Engineer: The target is a pyridoxamine 5'-phosphate oxidase N-terminal domain-containing protein from Actinomycetes, and the binder is an antibody Fv.

Target sequence: MTDDAVAAVIRASYVLLTTFKRDGSAVATPVWAVGDEAGLLIWTPRDTGKVKRIRRSGRVTVAPCTMRGRPTGAAVDAIAKILDTSGTLRVQEAMGRKYGWVGRTLLTLAVRRAGQDAVTGIRVDFVR

Starting design: VH: EVQLVQSGAEVKKPGASVKVSCKASGYTFTNSYMYWVRQAPGQGLEWIGEINPKDGDTNFNEKFKSRATLTVDTSTSTAYLELSSLRSEDTAVYYCARGHFIDYWGQGTLVTVSS VL: DIQMTQSPSSLSASVGDRVTITCKASQNIEYFLAWFQQKPGKAPKGLIRSASSLLSGVPSRFSGSGSGTDFTLTISSLQPEDFATYYCQQEKSQPWTFGQGTKVEIK

The two are predicted to dock like this:
Amino acid sequence: MTDDAVAAVIRASYVLLTTFKRDGSAVATPVWAVGDEAGLLIWTPRDTGKVKRIRRSGRVTVAPCTMRGRPTGAAVDAIAKILDTSGTLRVQEAMGRKYGWVGRTLLTLAVRRAGQDAVTGIRVDFVR
Amino acid sequence: EVQLVQSGAEVKKPGASVKVSCKASGYTFTNSYMYWVRQAPGQGLEWIGEINPKDGDTNFNEKFKSRATLTVDTSTSTAYLELSSLRSEDTAVYYCARGHFIDYWGQGTLVTVSS
Amino acid sequence: DIQMTQSPSSLSASVGDRVTITCKASQNIEYFLAWFQQKPGKAPKGLIRSASSLLSGVPSRFSGSGSGTDFTLTISSLQPEDFATYYCQQEKSQPWTFGQGTKVEIK
């Protein structure tokens, strides 16, 4: 059963998000994440390889990890989807709820500096 | 409970084709890749390919790409592996499995290729 | 293709022994390594993913370590039900390749 692995991912602050190049090779990136009732929400810069790969194929794995990307739990297979602006704002709201005023301040500063269009939310759904 | 139930054993002559089925239940069929692996008698495991049931997209081990065809029928939640131009070296147990963490496997289908 | 080489090919051990199996990748696969157990006549069963993370329901006597190219599966106290063949598999790059297997026999 993968329920414990899913729970660990949902609780994690950092998740190692693995996306796949067209040639099938894996690219792992630590990302900031927050659990949702049915899945996982990720907040990340829009103009990155991980976002391009997810737009082509939603096939991903996620594992809890340290800030530097060392896995601390089992990878779980999942499907990822790039969110539109309203979805991205909901992710930012969820991140603010989990991480309090410090998290909200960091999100606000990042958006002020880069612009709202420079970031995107990603929704990750686990196989049920 | 997730279950993957495969078709029965096959005996084939060299040059023939075989089609193995894998019927899935206990989960949403289109939400997970289906994996195909094989194991020759007394040998290790070899990945053949995978298919995304949602859109039919496939990836193959290059060794099999010219002879293997993966398909799905979403109305019956069934995946198929067809392997053509069979040789005696293709004698093996063929498994379907769900996803990368291969802990939901079919029971295996023995395919024997002999003259 | 990434070649996975296991050592030893087979071993015999007594109940209660500590058993160590190694797996070497032909190139850096980071933490993209899984371990499987297969008993005769059965499909393989996953034990460990991400090199060291136990899958649900796997006894705690199993552990995995390593990263990069050198990986180890350890059974801390061998039990009669651990008689099986063990495989490593890399998840770094297609084709997904397996080690040749290590047969563990109980004396």

How does it sit?

Analyst: Structures and effects here are computed rather than measured, with every effect based on how a model scores the interface. Numbering is sequential along each chain, and residues without a VH or VL label belong to the target.

VH Y33, VH E50 and VH H100 gather around R59, with VH E50 forming a salt bridge. VL F32 and CDR-L3 cover strand residues between T18 and A28. VL Y31 and CDR-L2 follow the loop from R70 to A75, and the framework residue VL R49 pairs with D77.

Engineer: What does VL S53Y do, in CDR-L2?

Analyst: It is predicted to be advantageous, and the mutant becomes the parent sequence. The serine lies against G73 and A74 and hydrogen-bonds to their backbone. Tyrosine bonds to the P71 backbone instead and covers T72 through A74. With so little side chain on this loop, a flat ring can probably lie close. Elsewhere, VH Y33 gains a hydrogen bond to S57 and VL Q94 one to G24, while VL Y31 leaves R70.

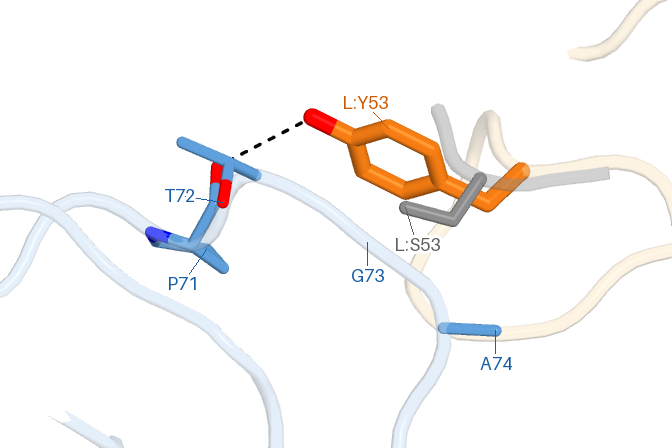
VL S53Y beside target P71 to A74, with the old side chain gray, the new one orange and target residues blue. Dashes in these pictures mark polar contacts in a single prediction; a bond that most other predictions lack is treated as absent in the text.

Engineer: What about VH T28N, VH R98Q and VH G99W together?

Analyst: That mutant is far inferior by the score. VH position 28 trades a glancing contact with V127 for one with R128. VH R98 rests on V127, which glutamine only brushes, and tryptophan presses on D77 where glycine hardly reaches. Lost packing or crowding in CDR-H3 could be responsible, but the mutations cannot be separated.

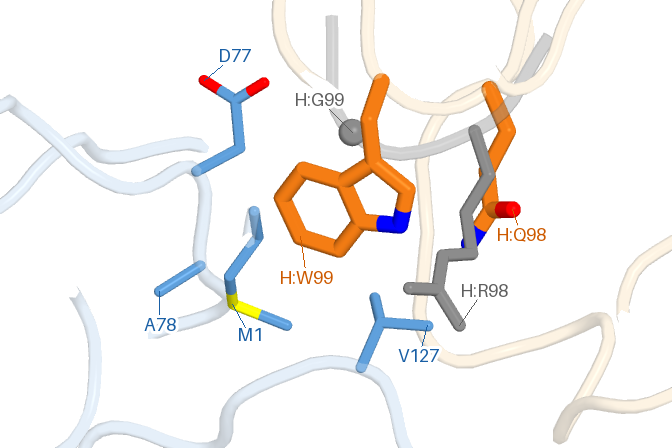
VH G99W and VH R98Q with target M1, D77, A78 and V127.

Engineer: And VH Y33G and VH Y35H with VL K92Y?

Analyst: These are predicted to be very damaging, and the model finds no reliable placement for the antibody. In the parent sequence, both tyrosines hydrogen-bond to R59, VH Y33 also contacts S57 and I79, and VL K92 bonds to the A26 backbone. Glycine removes an entire ring beside R59, a plausible cost, though the other mutations may contribute.

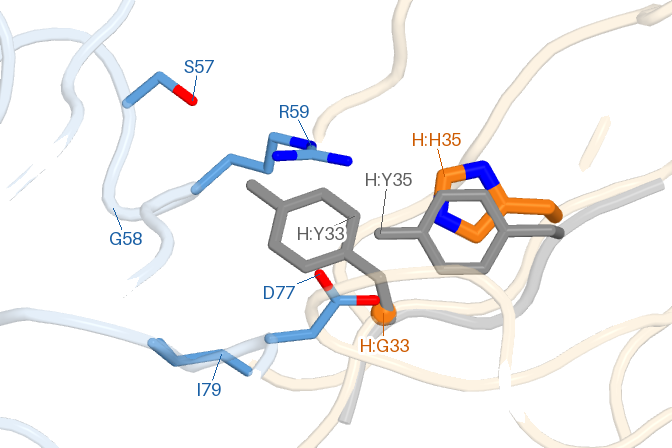
VH Y33G and VH Y35H overlaid on the parent's pose, near target S57, R59 and I79.

Engineer: How does VH T30I fare, in CDR-H1?

Analyst: It is predicted to be harmless, with no clear gain, so the parent sequence stays. Threonine only grazes I79, and isoleucine makes no lasting contact. The position seems too peripheral for added hydrophobicity to matter.

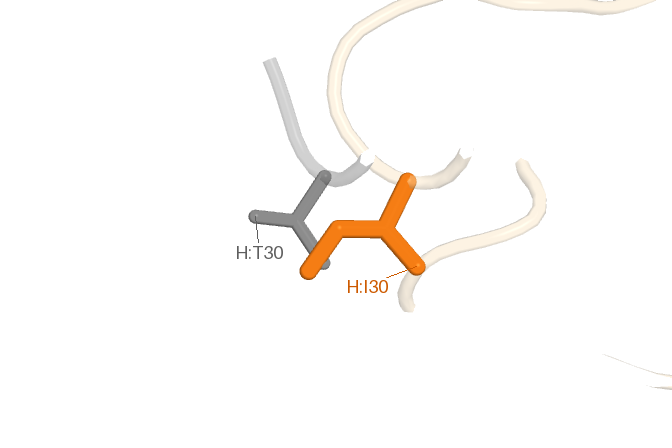
VH T30I, with no target residue close enough to be drawn.

Engineer: What happens with VL Y53K?

Analyst: This is computed to be strongly unfavorable, leaving the binding mode uncertain. Tyrosine spans P71 to A74 with a ring and a hydroxyl. Lysine offers a flexible chain and a positive charge, which probably suit this uncharged stretch poorly.

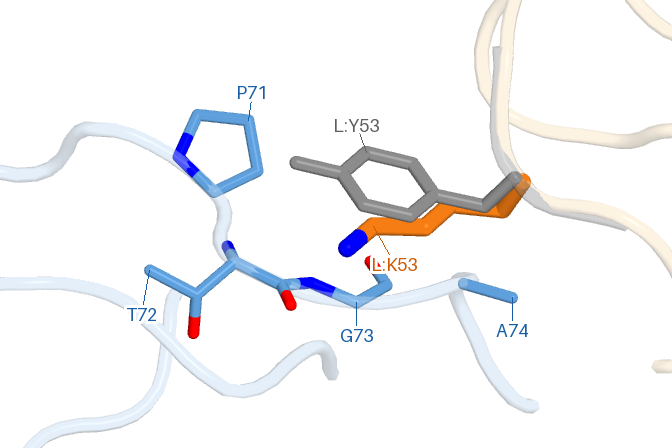
VL Y53K overlaid on the parent's pose, beside target P71 to A74.

Engineer: Suppose VH D57S is combined with VL R49Q and VL Y53W.

Analyst: The combination is predicted to be very harmful, and no dependable pose emerges. In the parent sequence, VH D57 hydrogen-bonds to target S57, and VL R49 holds both A75 and D77. Glutamine cannot keep the salt bridge, and tryptophan lacks the hydroxyl of VL Y53. With all this changing, tryptophan cannot be judged by itself.

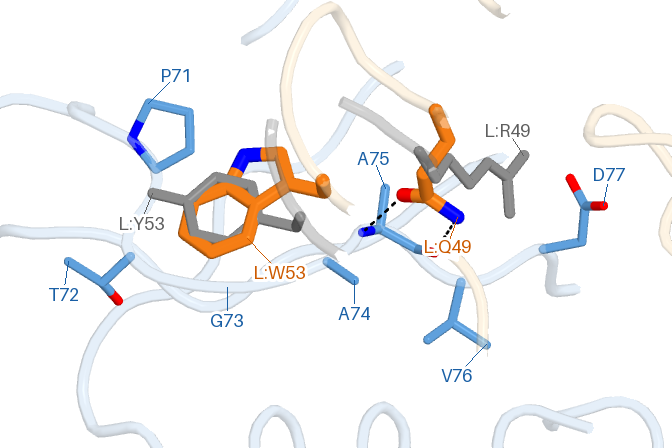
VL Y53W and VL R49Q along target P71 to D77.

Engineer: How about VH N31H, VH Y33W and VL S93R?

Analyst: This mutant is superior by the score and becomes the parent sequence. Histidine, like the asparagine, only skims I79 and V127. Tryptophan keeps the packing on R59 but gives up the tyrosine's hydrogen bonds and its contact with I79. VL R93 rests on S25 as serine does. Meanwhile VH T28 gains a backbone bond with R128, and VL Y31 returns to R70. A broader ring may suit the arginine at target position 59, but no single mutation can take the credit.

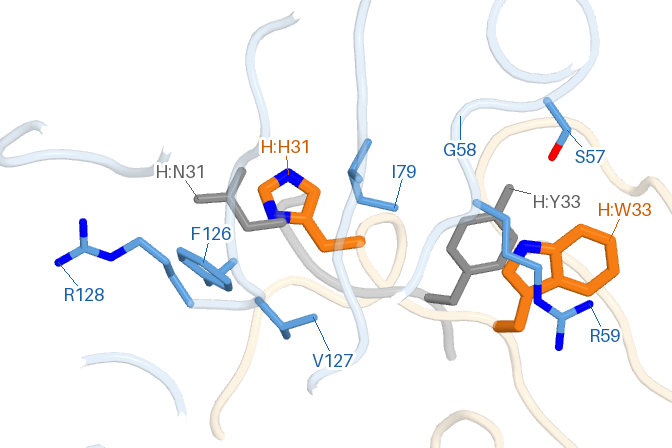
VH Y33W and VH N31H with target S57, R59, I79 and V127.

Engineer: What comes of VH H100K, VL Y31Q and VL R49V?

Analyst: They are computed to be highly unfavorable, with no trustworthy arrangement of the complex. VH H100 touches F20 and hydrogen-bonds to R59, so lysine would bring like charges together. Glutamine removes the ring lying on R70 and P71, and valine cannot pair with D77. Any of these could matter.

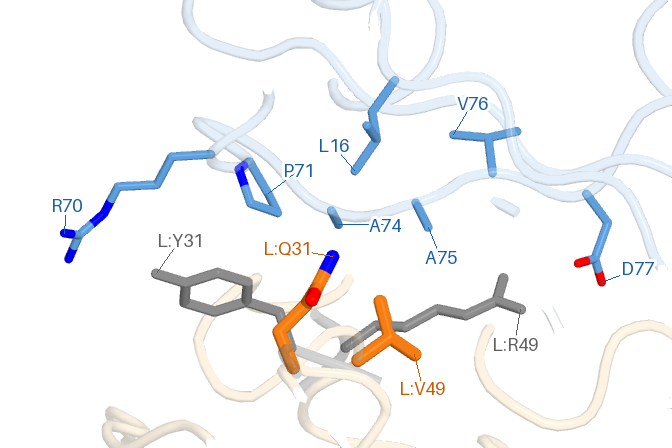
VL R49V and VL Y31Q overlaid on the parent's pose, near target R70, P71, A75 and D77.

Engineer: What if VL Y53S restores the original serine?

Analyst: The reversal is predicted to be damaging. Serine recovers its bonds to the G73 and A74 backbone but loses P71 and T72, and a new contact between VH D103 and M1 does not compensate. Tyrosine thus outscores serine in two backgrounds, which suggests that covering more of the loop matters.

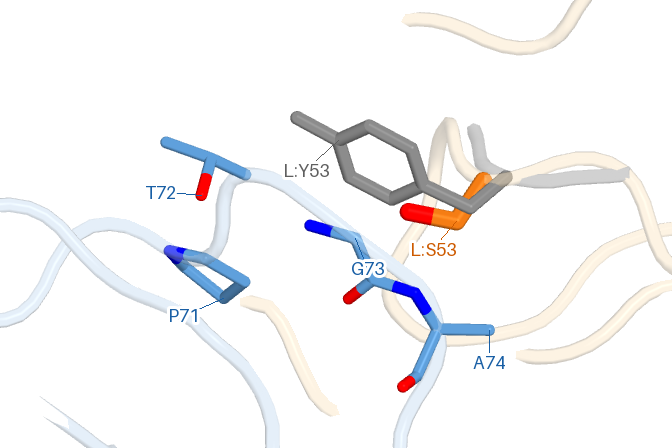
VL Y53S beside target P71 to A74.

Engineer: And VH N59Y, in CDR-H2?

Analyst: It is inferior by the score. Asparagine makes only a faint contact with target R59, while tyrosine reaches R56 and hydrogen-bonds to it. However, VL Y31 loses its packing on R70. The new bond may come with a small shift of the antibody, though the contacts do not settle the cause.

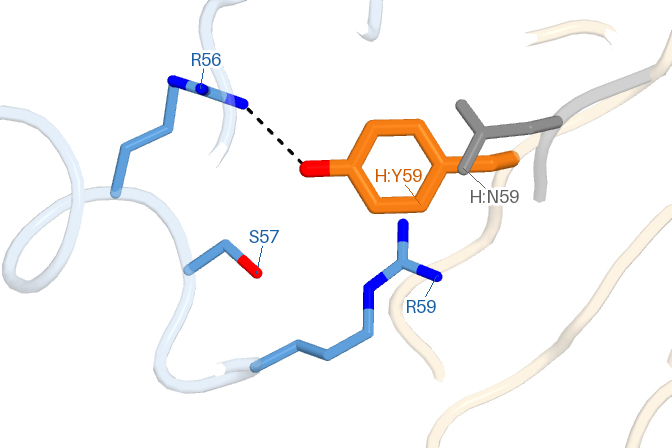
VH N59Y with target R56, S57 and R59.

Engineer: Take VH F101I with VL Y53Q and VL K92W.

Analyst: The set is predicted to be severely harmful, and the model cannot dock it with confidence. VH F101 bonds to D77 and VL K92 to A26 through their backbones, which new side chains could in principle preserve. Glutamine removes the ring over P71 to A74. That loss fits the single mutants at VL position 53, but it is not isolated here.

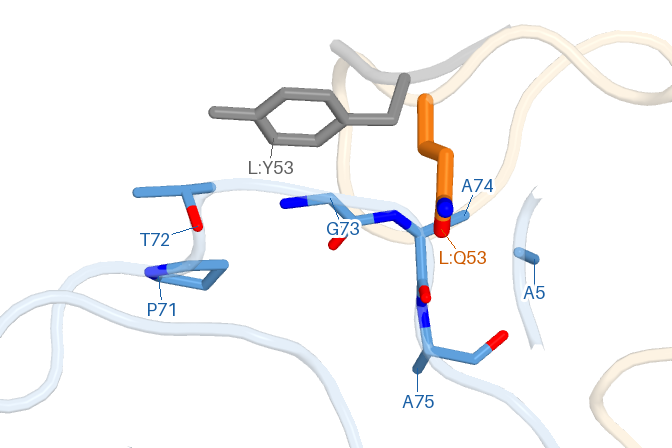
VL Y53Q overlaid on the parent's pose, beside target P71 to A75.

Engineer: What do VL Y31L, VL Y53N and VL W96K do?

Analyst: Their mutant is far inferior by the score and has no convincing pose. It loses aromatic rings from R70 and P71, from the adjoining loop, and from F20. Smaller or charged side chains probably cannot supply that flat surface, although each one's share is unknown.

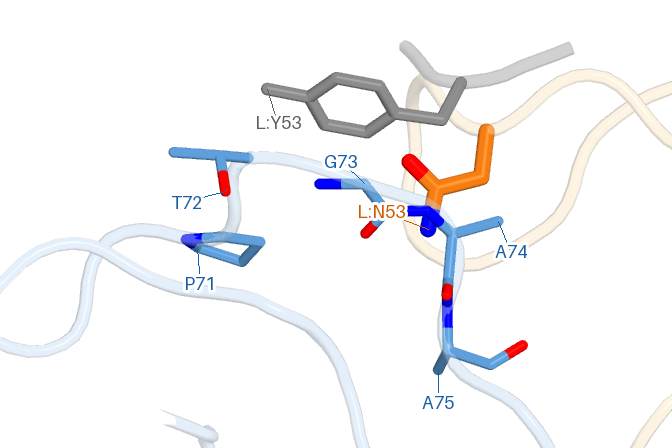
VL Y53N overlaid on the parent's pose, beside target P71 to A75.

Engineer: How do VH S32Y, VH G99N and VL F32N turn out?

Analyst: Together they are computed to be very unfavorable, and the antibody's position becomes unclear. VH S32 and VH G99 are small residues that just reach V127 and D77, so larger ones may crowd the site. Asparagine also replaces the ring of VL F32, which covers T18, A26 and A28, with a small polar group.

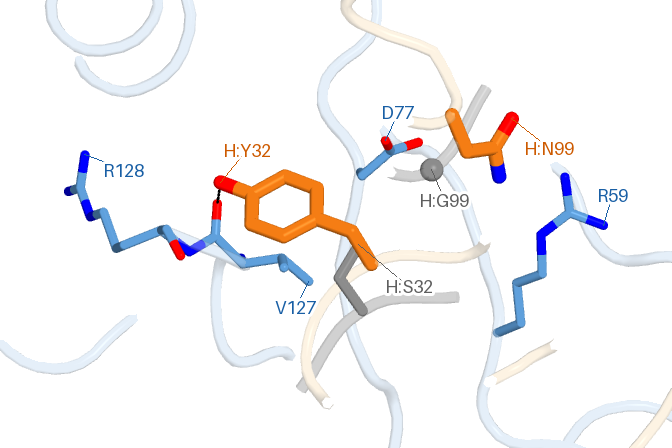
VH S32Y and VH G99N with target R59, D77, V127 and R128.

Engineer: What about VL F32L alone?

Analyst: Leucine there is predicted to be harmful. It merely brushes A26, whereas phenylalanine covers T18, A26 and A28. VH Y27 gains packing on V127, but the contacts of VH T28 with R128 and VL Y31 with R70 disappear. Hydrophobicity alone seems insufficient, and these short target side chains probably need the ring's reach.

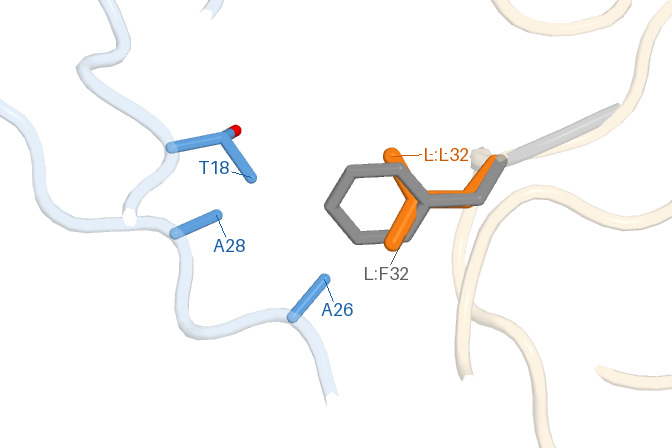
VL F32L with target T18, A26 and A28.

Engineer: And VH H31S, VH H100F and VH F101G?

Analyst: This combination is computed to be favorable and becomes the parent sequence. VH S31 stays at the fringe, like the histidine. VH F100 gives up histidine's hydrogen bond to R59 but packs against F20, R59 and T61. Its backbone also takes over the bond to D77 from VH position 101, where glycine makes no stable contact. VH R98 picks up packing on V127. Glycine may let the loop seat the new ring, but the mutations are only assessed together.

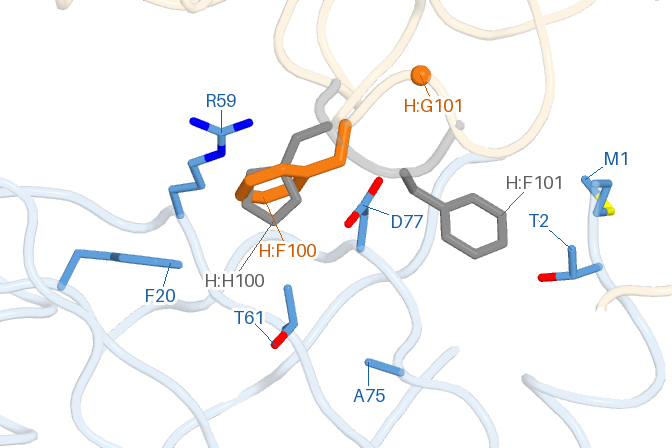
VH H100F and VH F101G with target F20, R59, T61 and D77.

Engineer: What is the effect of VH Y35M, VH F100I and VL Q94A?

Analyst: It is predicted to be highly damaging. Methionine loses the tyrosine's slight contact with R59. VL A94 keeps the backbone bond to G24 but not the packing. Isoleucine loses F20, R59 and T61 and only grazes D77. That is the largest visible loss and a likely cause, though not an isolated one.

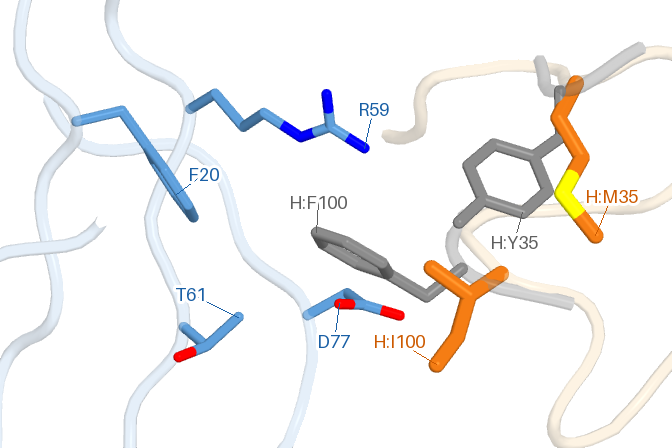
VH F100I and VH Y35M with target F20, R59, T61 and D77.

Engineer: Which design is best overall?

Analyst: The one carrying VH N31S, VH Y33W, VH H100F, VH F101G, VL S53Y and VL S93R. It is far superior to the start by the score, and its predicted interface is confident.

Final design: VH: EVQLVQSGAEVKKPGASVKVSCKASGYTFTSSWMYWVRQAPGQGLEWIGEINPKDGDTNFNEKFKSRATLTVDTSTSTAYLELSSLRSEDTAVYYCARGFGIDYWGQGTLVTVSS VL: DIQMTQSPSSLSASVGDRVTITCKASQNIEYFLAWFQQKPGKAPKGLIRSASYLLSGVPSRFSGSGSGTDFTLTISSLQPEDFATYYCQQEKRQPWTFGQGTKVEIK

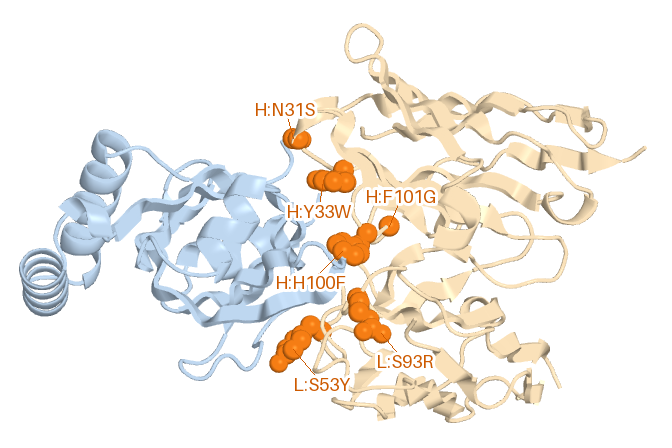
The final complex, with the target pale blue, the binder pale orange and side chains that differ from the start as orange spheres.

Engineer: So what does this target want from a binder?

Analyst: The predictions favor aromatic rings over its small side chains and exposed backbone. The clearest evidence is for tyrosine at VL 53, along P71 to A74, and phenylalanine at VL 32, over T18 and A26. Combined mutants also point to VH W33 against R59, VH F100 across F20, R59 and T61, VL Y31 at R70 and P71, and VL W96 on F20.

The best design keeps complementary charges, with VH E50 at R59 and VL R49 at D77, along with backbone bonds from CDR-L3 to G24 and A26. The predictions argue against serine or lysine at VL 53, leucine at VL 32 and tyrosine at VH 59. More tentatively, they favor keeping VH 32 and VH 99 small, and avoiding lysine or isoleucine at VH 100.